Client: The target is the phosphocarrier protein HPr from Bacillota.

Target sequence: MITFQYTVKSHMGLHARPASDLSAMARTFSSTITVYSRQRSANVRRIVELMEINVGRNEILLFEIEGSDEQQAADELRRYCERRL

Starting nanobody: EVQLLESGGGEVQPGGSLRLSCAASGFTFSTYFMSWYRQAPGKQREWVSVILPGGETKYAESVKGRFTISRDNAKNTLYLQMSSLRAEDTAVYYCTSEDDLDDYSVYRRVYWGQGTLVTVKP

In silico complex, binder last:
Amino acid sequence: MITFQYTVKSHMGLHARPASDLSAMARTFSSTITVYSRQRSANVRRIVELMEINVGRNEILLFEIEGSDEQQAADELRRYCERRL
Amino acid sequence: EVQLLESGGGEVQPGGSLRLSCAASGFTFSTYFMSWYRQAPGKQREWVSVILPGGETKYAESVKGRFTISRDNAKNTLYLQMSSLRAEDTAVYYCTSEDDLDDYSVYRRVYWGQGTLVTVKP
């Protein structure tokens, strides 16, 4: 299992475009990817759950990645966050 | 200049229906993510529904089965058909749009309307 934190820089947080991008990316990996913010969590494959997290700027996302391709998934996810979030 | 103007809000009895409209201008409507958000007094803004560029629709669990998002690309208008309304649906409803965000300079391209008030009487 791999975990990492990311502090959101985007003023709009995890809005529709990033949620769609993350969901699409997560579906290319076999690993389970879960994101936490405060007391809420989402399966990253599920765009509805991502939208309902309601994360905003300066809030911390904690990702948990578990699976056979967890390193590749974590690397791709971290890169996306740094570029878009 | 991008503009979003919501309309159709008002007072309604529990179990009633309303249709919200969002007139959009200043961008190519069919390529954008379009969403509805709402904010009740004293609460955080929450996501309600989204329609993706390809036409797929998604709903928050609290409104699934009661609300329908749609759009008319020819009229640049987004709709939210609300039915079976409840007191907890009372909020200001906001239309939002998001464009292609391929670089850092455009991450601020999430646009918001001024909102339309929906009041479901107790």
């Amino acid at each position: 299992m791999i975990t990492f934190q990311y502090t959101v820089k985007s003023h709009m947080g995890l809005h529709a475009r990033p949620a769609s991008d993350l969901s699409a990316m997560a579906r290319t990996f076999s690993s389970t990817i879960t994101v936490y913010s405060r007391q809420r969590s989402a399966n990253v494959r599920r765009i509805v759950e991502l939208m309902e997290i309601n994360v905003g700027r300066n809030e911390i996302l904690l990702f948990e990645i578990e699976g056979s391709d967890e390193q590749q998934a974590a690397d791709e996810l971290r890169r996306y966050c740094e570029r878009r979030l | 200049e991008v503009q979003l103007l919501e309309s159709g809000g008002g007072e309604v009895q529990p179990g009633g229906s309303l249709r919200l409209s969002c007139a959009a201008s200043g961008f190519t409507f069919s390529t954008y993510f379009m969403s509805w958000y709402r904010q009740a007094p004293g609460k955080q803004r929450e996501w309600v529904s989204v329609i993706l560029p390809g036409g797929e629709t998604k709903y928050a669990e609290s409104v699934k089965g009661r609300f329908t998002i749609s759009r008319d690309n020819a009229k640049n208008t987004l709709y939210l058909q609300m039915s079976s309304l409840r007191a907890e649906d009372t909020a200001v409803y906001y239309c939002t749009s998001e464009d292609d965000l391929d670089d850092y300079s455009v991450y601020r391209r999430v646009y918001w309307g001024q909102g339309t008030l929906v009041t479901v009487k107790p």

Consultant: All structures and binding outcomes here are predictions from modeled complexes, not measurements.

Client: Imagine a candidate that differs from the starting binder only by E98K, in CDR3. How does its affinity compare?

Consultant: It is predicted to be far lower. Binder E98 hydrogen-bonds to target H15 and the backbone of A16 and R17, while the lysine version has no reliable pose. A carboxylate can accept bonds from backbone amides, which lysine's amine cannot, and that probably explains the loss.

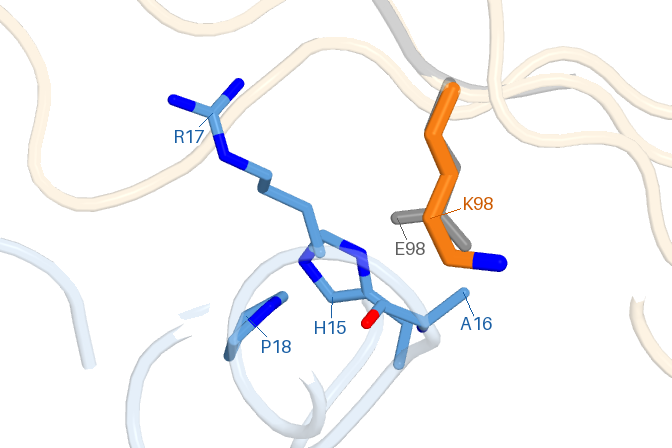
E98K near target H15, A16, R17 and P18, with the old side chain gray, the new one orange and target residues blue. Only one of the repeated predictions is pictured each time, with dashes for its possible hydrogen bonds; the description keeps to bonds found in a majority of the models.

Client: Does binding get worse or better with D100T, V106P and R108Q in CDR3?

Consultant: Better, most likely, and this becomes the working design. Binder T100 makes a backbone hydrogen bond with target R17, P106 grazes target R83 to L85, and Q108 rests against target H15 and R17, where arginine had no lasting contact. Binder D102 also gains a salt bridge to target R83. No single mutation can take the credit.

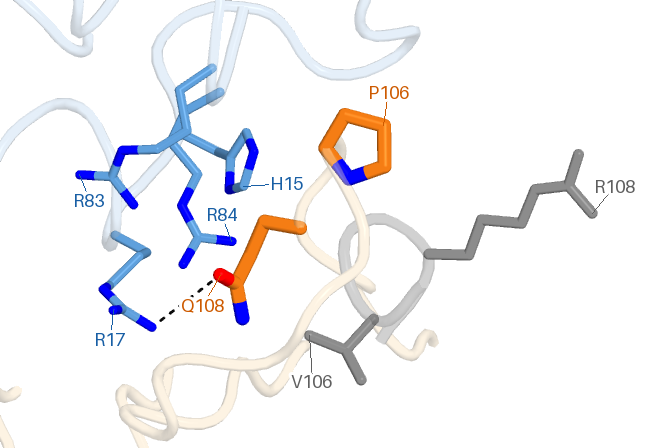
R108Q and V106P near target H15, R17, R83 and R84.

Client: Should F33Y, V50E and S105N, one in each CDR, go into affinity maturation?

Consultant: No; they are predicted to undermine binding severely, leaving no dependable pose. Binder F33 normally lies against target A16, R17 and S20, while V50 skims target A16 and M51, and S105 skims target R84. A charge in the nonpolar surroundings of V50 is a plausible cause, though it is not isolated.

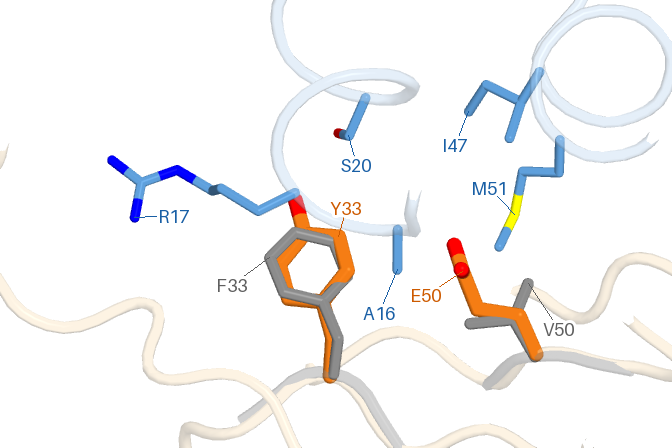
F33Y and V50E near target A16, R17, S20, I47 and M51.

Client: Is F33Y with P106L deleterious?

Consultant: No, the pair is predicted to be neutral, and the working design stays. Binder Y33 keeps the ring's contacts and adds a hydrogen bond to target S20. L106 gives up only the proline's faint touch on the target's C-terminus.

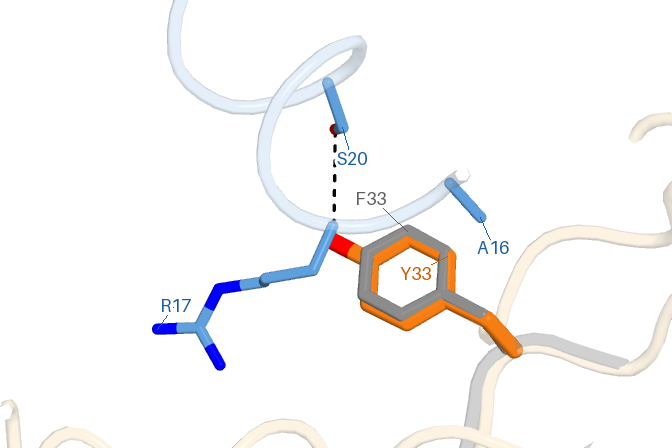
F33Y near target A16, R17 and S20.

Client: Does F33Y alone lose affinity?

Consultant: No, predicted affinity is preserved, but without a gain it is not kept. Either ring covers target A16, R17 and S20, and a new contact between binder Y107 and target H11 brings no evident benefit.

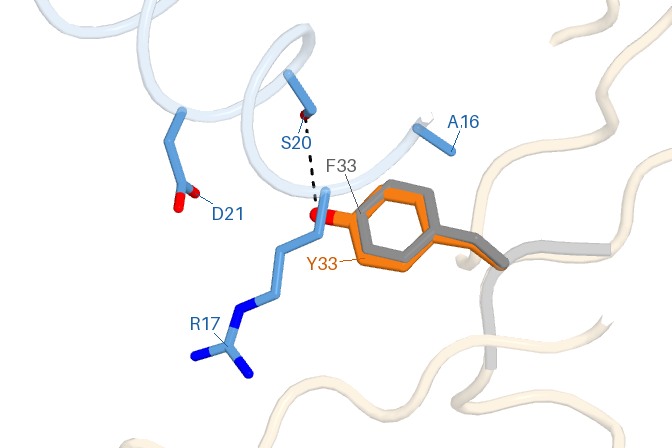
F33Y near target A16, R17, S20 and D21.

Client: Suppose the only mutation is S105G, in CDR3. How does affinity compare?

Consultant: It is predicted to be higher, so G105 joins the working design. It brushes target R83 and R84, while binder D102 trades salt bridges with both for a backbone hydrogen bond to R84. Those contacts hardly explain a gain; glycine may let the loop settle differently.

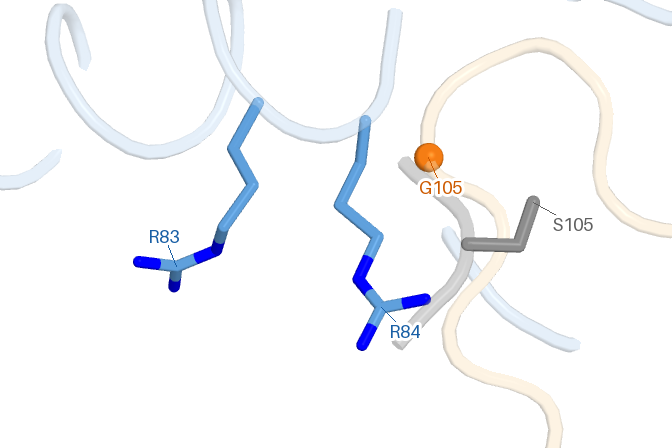
S105G near target R83 and R84.

Client: Is binding worse or better with F33Y and Q108Y?

Consultant: Most likely neither, so the pair is left out. Binder Y108 keeps target H15 and R17, reaches P18 and R84, and hydrogen-bonds to D21 and R84. Y33 bonds to target S20. The new polar contacts may only repay the cost of displacing water.

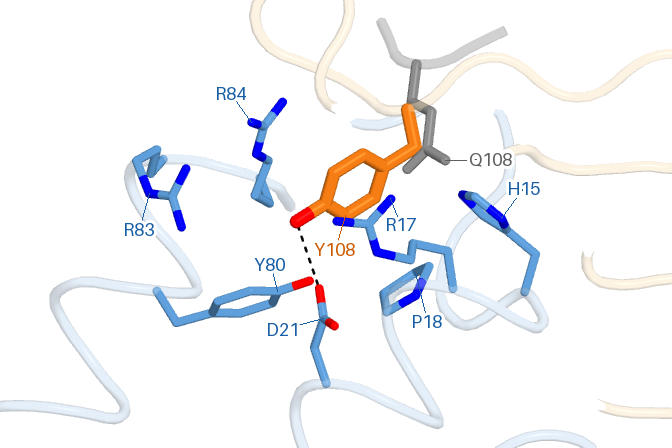
Q108Y near target H15, R17, P18, D21 and R84.

Client: With G105 in place, should F33Y go into maturation?

Consultant: It is optional, as predicted binding is unaffected, and F33 stays. Target A16, R17 and S20 meet either residue, suggesting that the ring matters and the hydroxyl adds little.

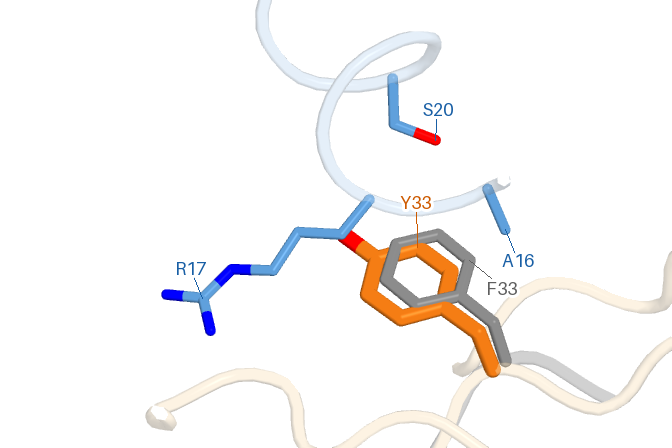
F33Y beside target A16, R17 and S20.

Client: Is P106I deleterious?

Consultant: Yes, strongly so in the prediction. In the working design, binder P106 now nestles against target K9, S10, R84 and L85. Isoleucine holds none of these, and binder V110 loses target H15. Proline's ring restricts the backbone and may set a turn that fits here.

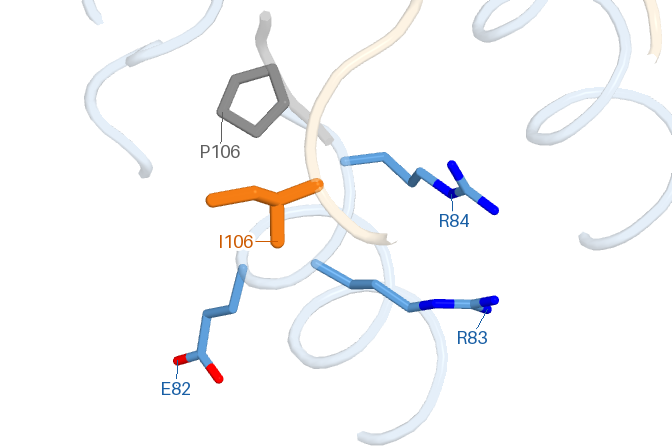
P106I near target E82, R83 and R84.

Client: Does Q108Y alone lose affinity?

Consultant: No, modeled affinity is about the same, and Q108 stays. The tyrosine leaves target H15, lies against R17, P18 and R84, and hydrogen-bonds to D21 and R84. Binder D102, P106 and Y107 also gain interactions with target R84, so a busier interface need not be a better one.

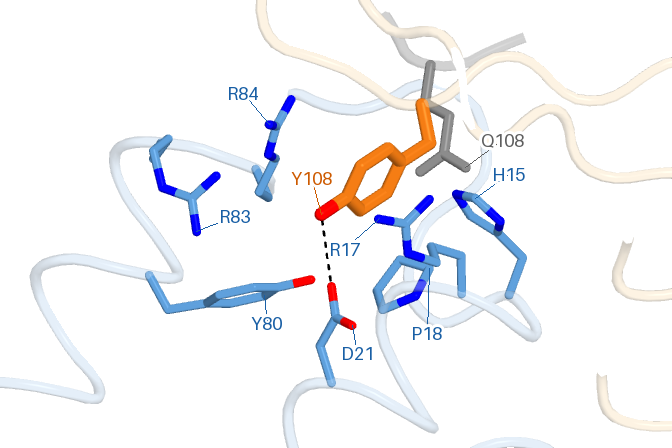
Q108Y beside target H15, R17, P18, D21 and R84.

Client: Imagine just V50Y, in CDR2. How does that candidate compare?

Consultant: Its expected affinity is far lower. Valine only skims target A16 and M51, whereas tyrosine presses on both and on I47, and binder F33 loses target S20. The larger ring probably crowds the site and disturbs its neighbor.

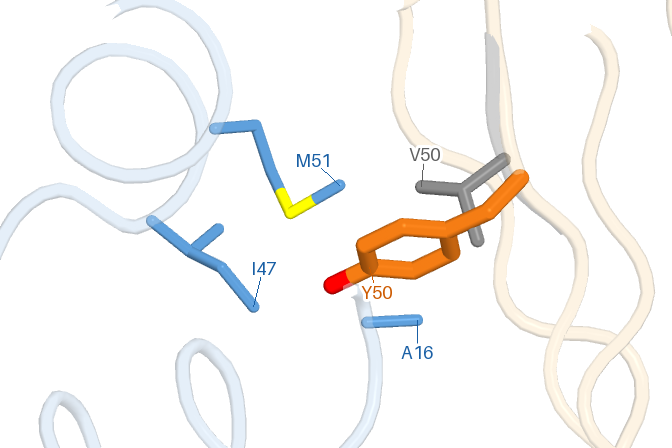
V50Y near target A16, I47 and M51.

Client: Do F33L, Y59N and G105R make binding worse or better?

Consultant: Much worse, most likely, with no convincing pose. The binder loses its aromatic ring against target A16, R17 and S20, and a CDR2 tyrosine that grazes target V48. It also puts arginine where glycine sits near target R83 and R84. Lost packing or charge repulsion could each contribute.

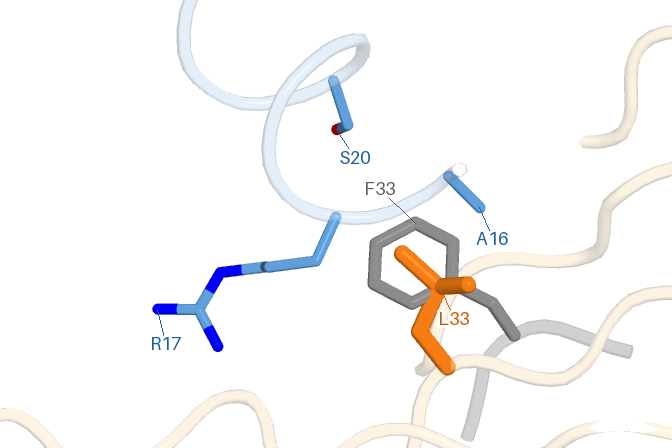
F33L near target A16, R17 and S20.

Client: Should D99V, T100D and P106L go into maturation?

Consultant: No; they are predicted to weaken binding greatly, and no trustworthy pose emerges. Binder D99 and T100 normally make backbone hydrogen bonds with target R17, while P106 fits against the target's C-terminus. Replacing them together may reshape CDR3.

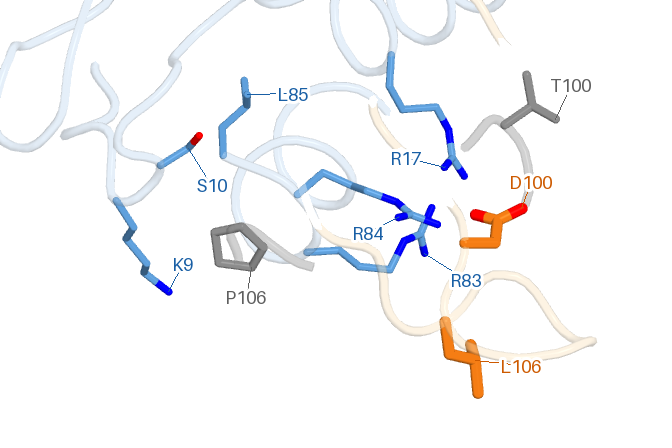
P106L and T100D near target K9, S10, R17, R84 and L85.

Client: Is P106T deleterious?

Consultant: Yes, it is predicted to be. Threonine merely brushes target R83 and R84, giving up the proline's fit against K9, S10, R84 and L85. This again suggests that the loop depends on proline's shape.

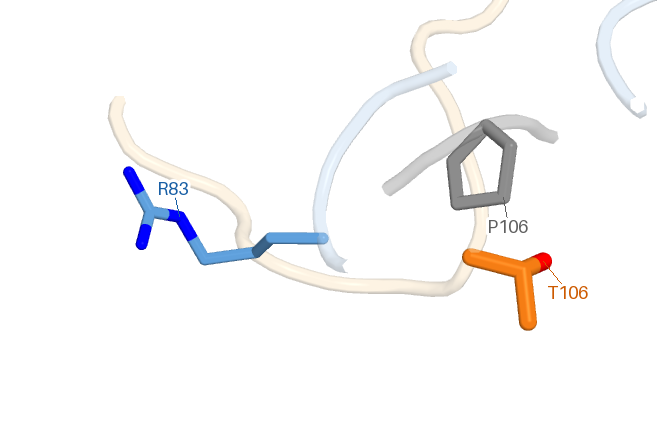
P106T near target R83.

Client: Does a candidate with E98D, Y104D and Q108G lose affinity?

Consultant: Yes, predicted affinity falls. Binder D98 retains the hydrogen bonds to target H15, A16 and R17, but D104 loses a light touch on target R84, and G108 abandons target H15 and R17. Binder T100 and D102 lose their backbone bonds too. The damage cannot be assigned to one mutation.

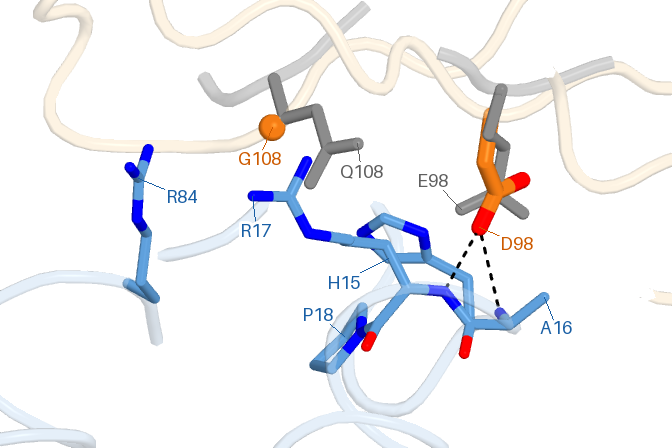
E98D and Q108G near target H15, A16, R17, P18 and R84.

Client: Suppose the mutations are V50M and Q108K. How does affinity compare?

Consultant: It is computed to be lower. Binder M50 fills more space against target A16, I47 and M51, but K108 no longer holds target H15 and R17. Crowding at position 50, or a positive charge near target R17, could be responsible.

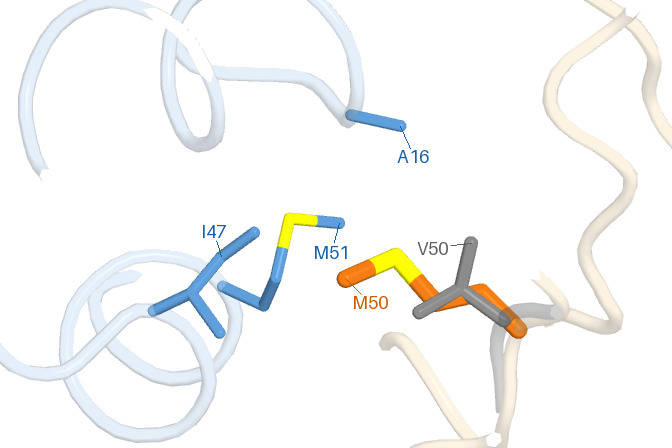
V50M near target A16, I47 and M51.

Client: Is binding worse or better with P106L alone?

Consultant: Far worse, most likely. Leucine loses the proline's contacts with target K9, S10, R84 and L85, and binder D102 loses its backbone bond to target R84. The earlier candidate with F33Y and S105 tolerates this mutation, perhaps because proline has little contact to lose before G105 arrives.

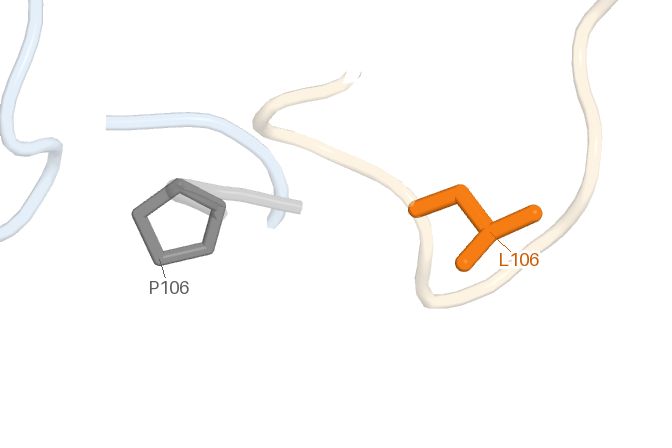
P106L, with no target residue close enough to be drawn.

Client: Should Q108Y and V110G, both in CDR3, go into maturation?

Consultant: Yes; the pair is predicted to boost binding and enters the working design. Binder G110 only grazes target M12, and Y108 takes over the valine's contacts with target M12 and H15. Binder Y104 now lies against target R17 and hydrogen-bonds to D21 and Y80, although T100 loses its bond to target R17. Since Q108Y alone is neutral, removing valine may make room for the ring, but V110G is untested by itself.

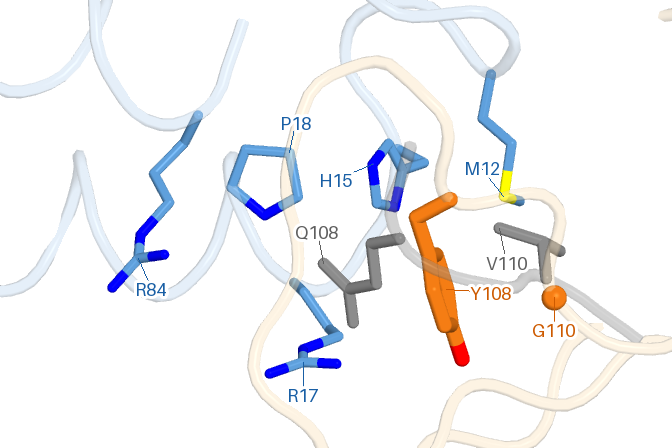
Q108Y and V110G near target M12, H15, R17, P18 and R84.

Client: Which design is best overall?

Consultant: The one carrying D100T, S105G, V106P, R108Y and V110G. It has a confidently modeled interface and is predicted to bind far better than the start.

Final sequence: EVQLLESGGGEVQPGGSLRLSCAASGFTFSTYFMSWYRQAPGKQREWVSVILPGGETKYAESVKGRFTISRDNAKNTLYLQMSSLRAEDTAVYYCTSEDTLDDYGPYYRGYWGQGTLVTVKP

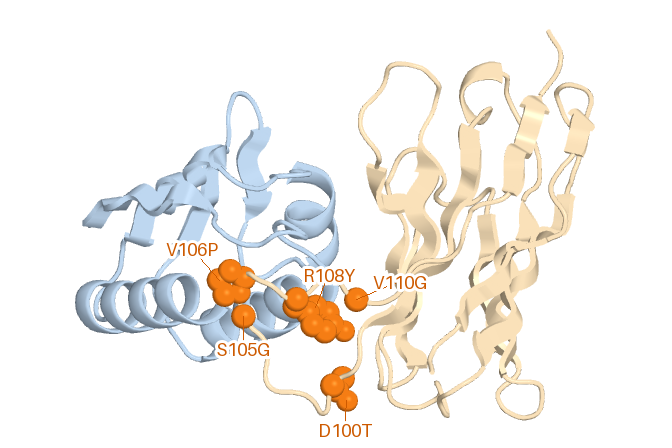
The whole final complex, with the target pale blue, the binder pale orange and side chains that differ from the start as orange spheres.

Client: What does this target want from a binder?

Consultant: The predictions favor an acidic side chain at binder position 98, where glutamate bonds to target H15 and the backbone of A16 and R17. They favor an aromatic ring at 33, either phenylalanine or tyrosine, and a compact valine at 50. In CDR3, they favor G105 followed by P106 against the target's C-terminus, and tyrosine at 108 paired with glycine at 110 beside target M12 and H15.

In that arrangement, binder Y104 bonds to target D21 and Y80, and binder D99 and D103 form salt bridges with target R17 and R84, respectively. The framework takes part too, with W47 against target V48, M51 and E52, and W112 against target M12, though no candidate varies either tryptophan.

The predictions argue against lysine at 98, bulk and possibly charge at 50, and replacing P106 once G105 is present. They also give no reason to keep a mutation merely because it adds hydrogen bonds.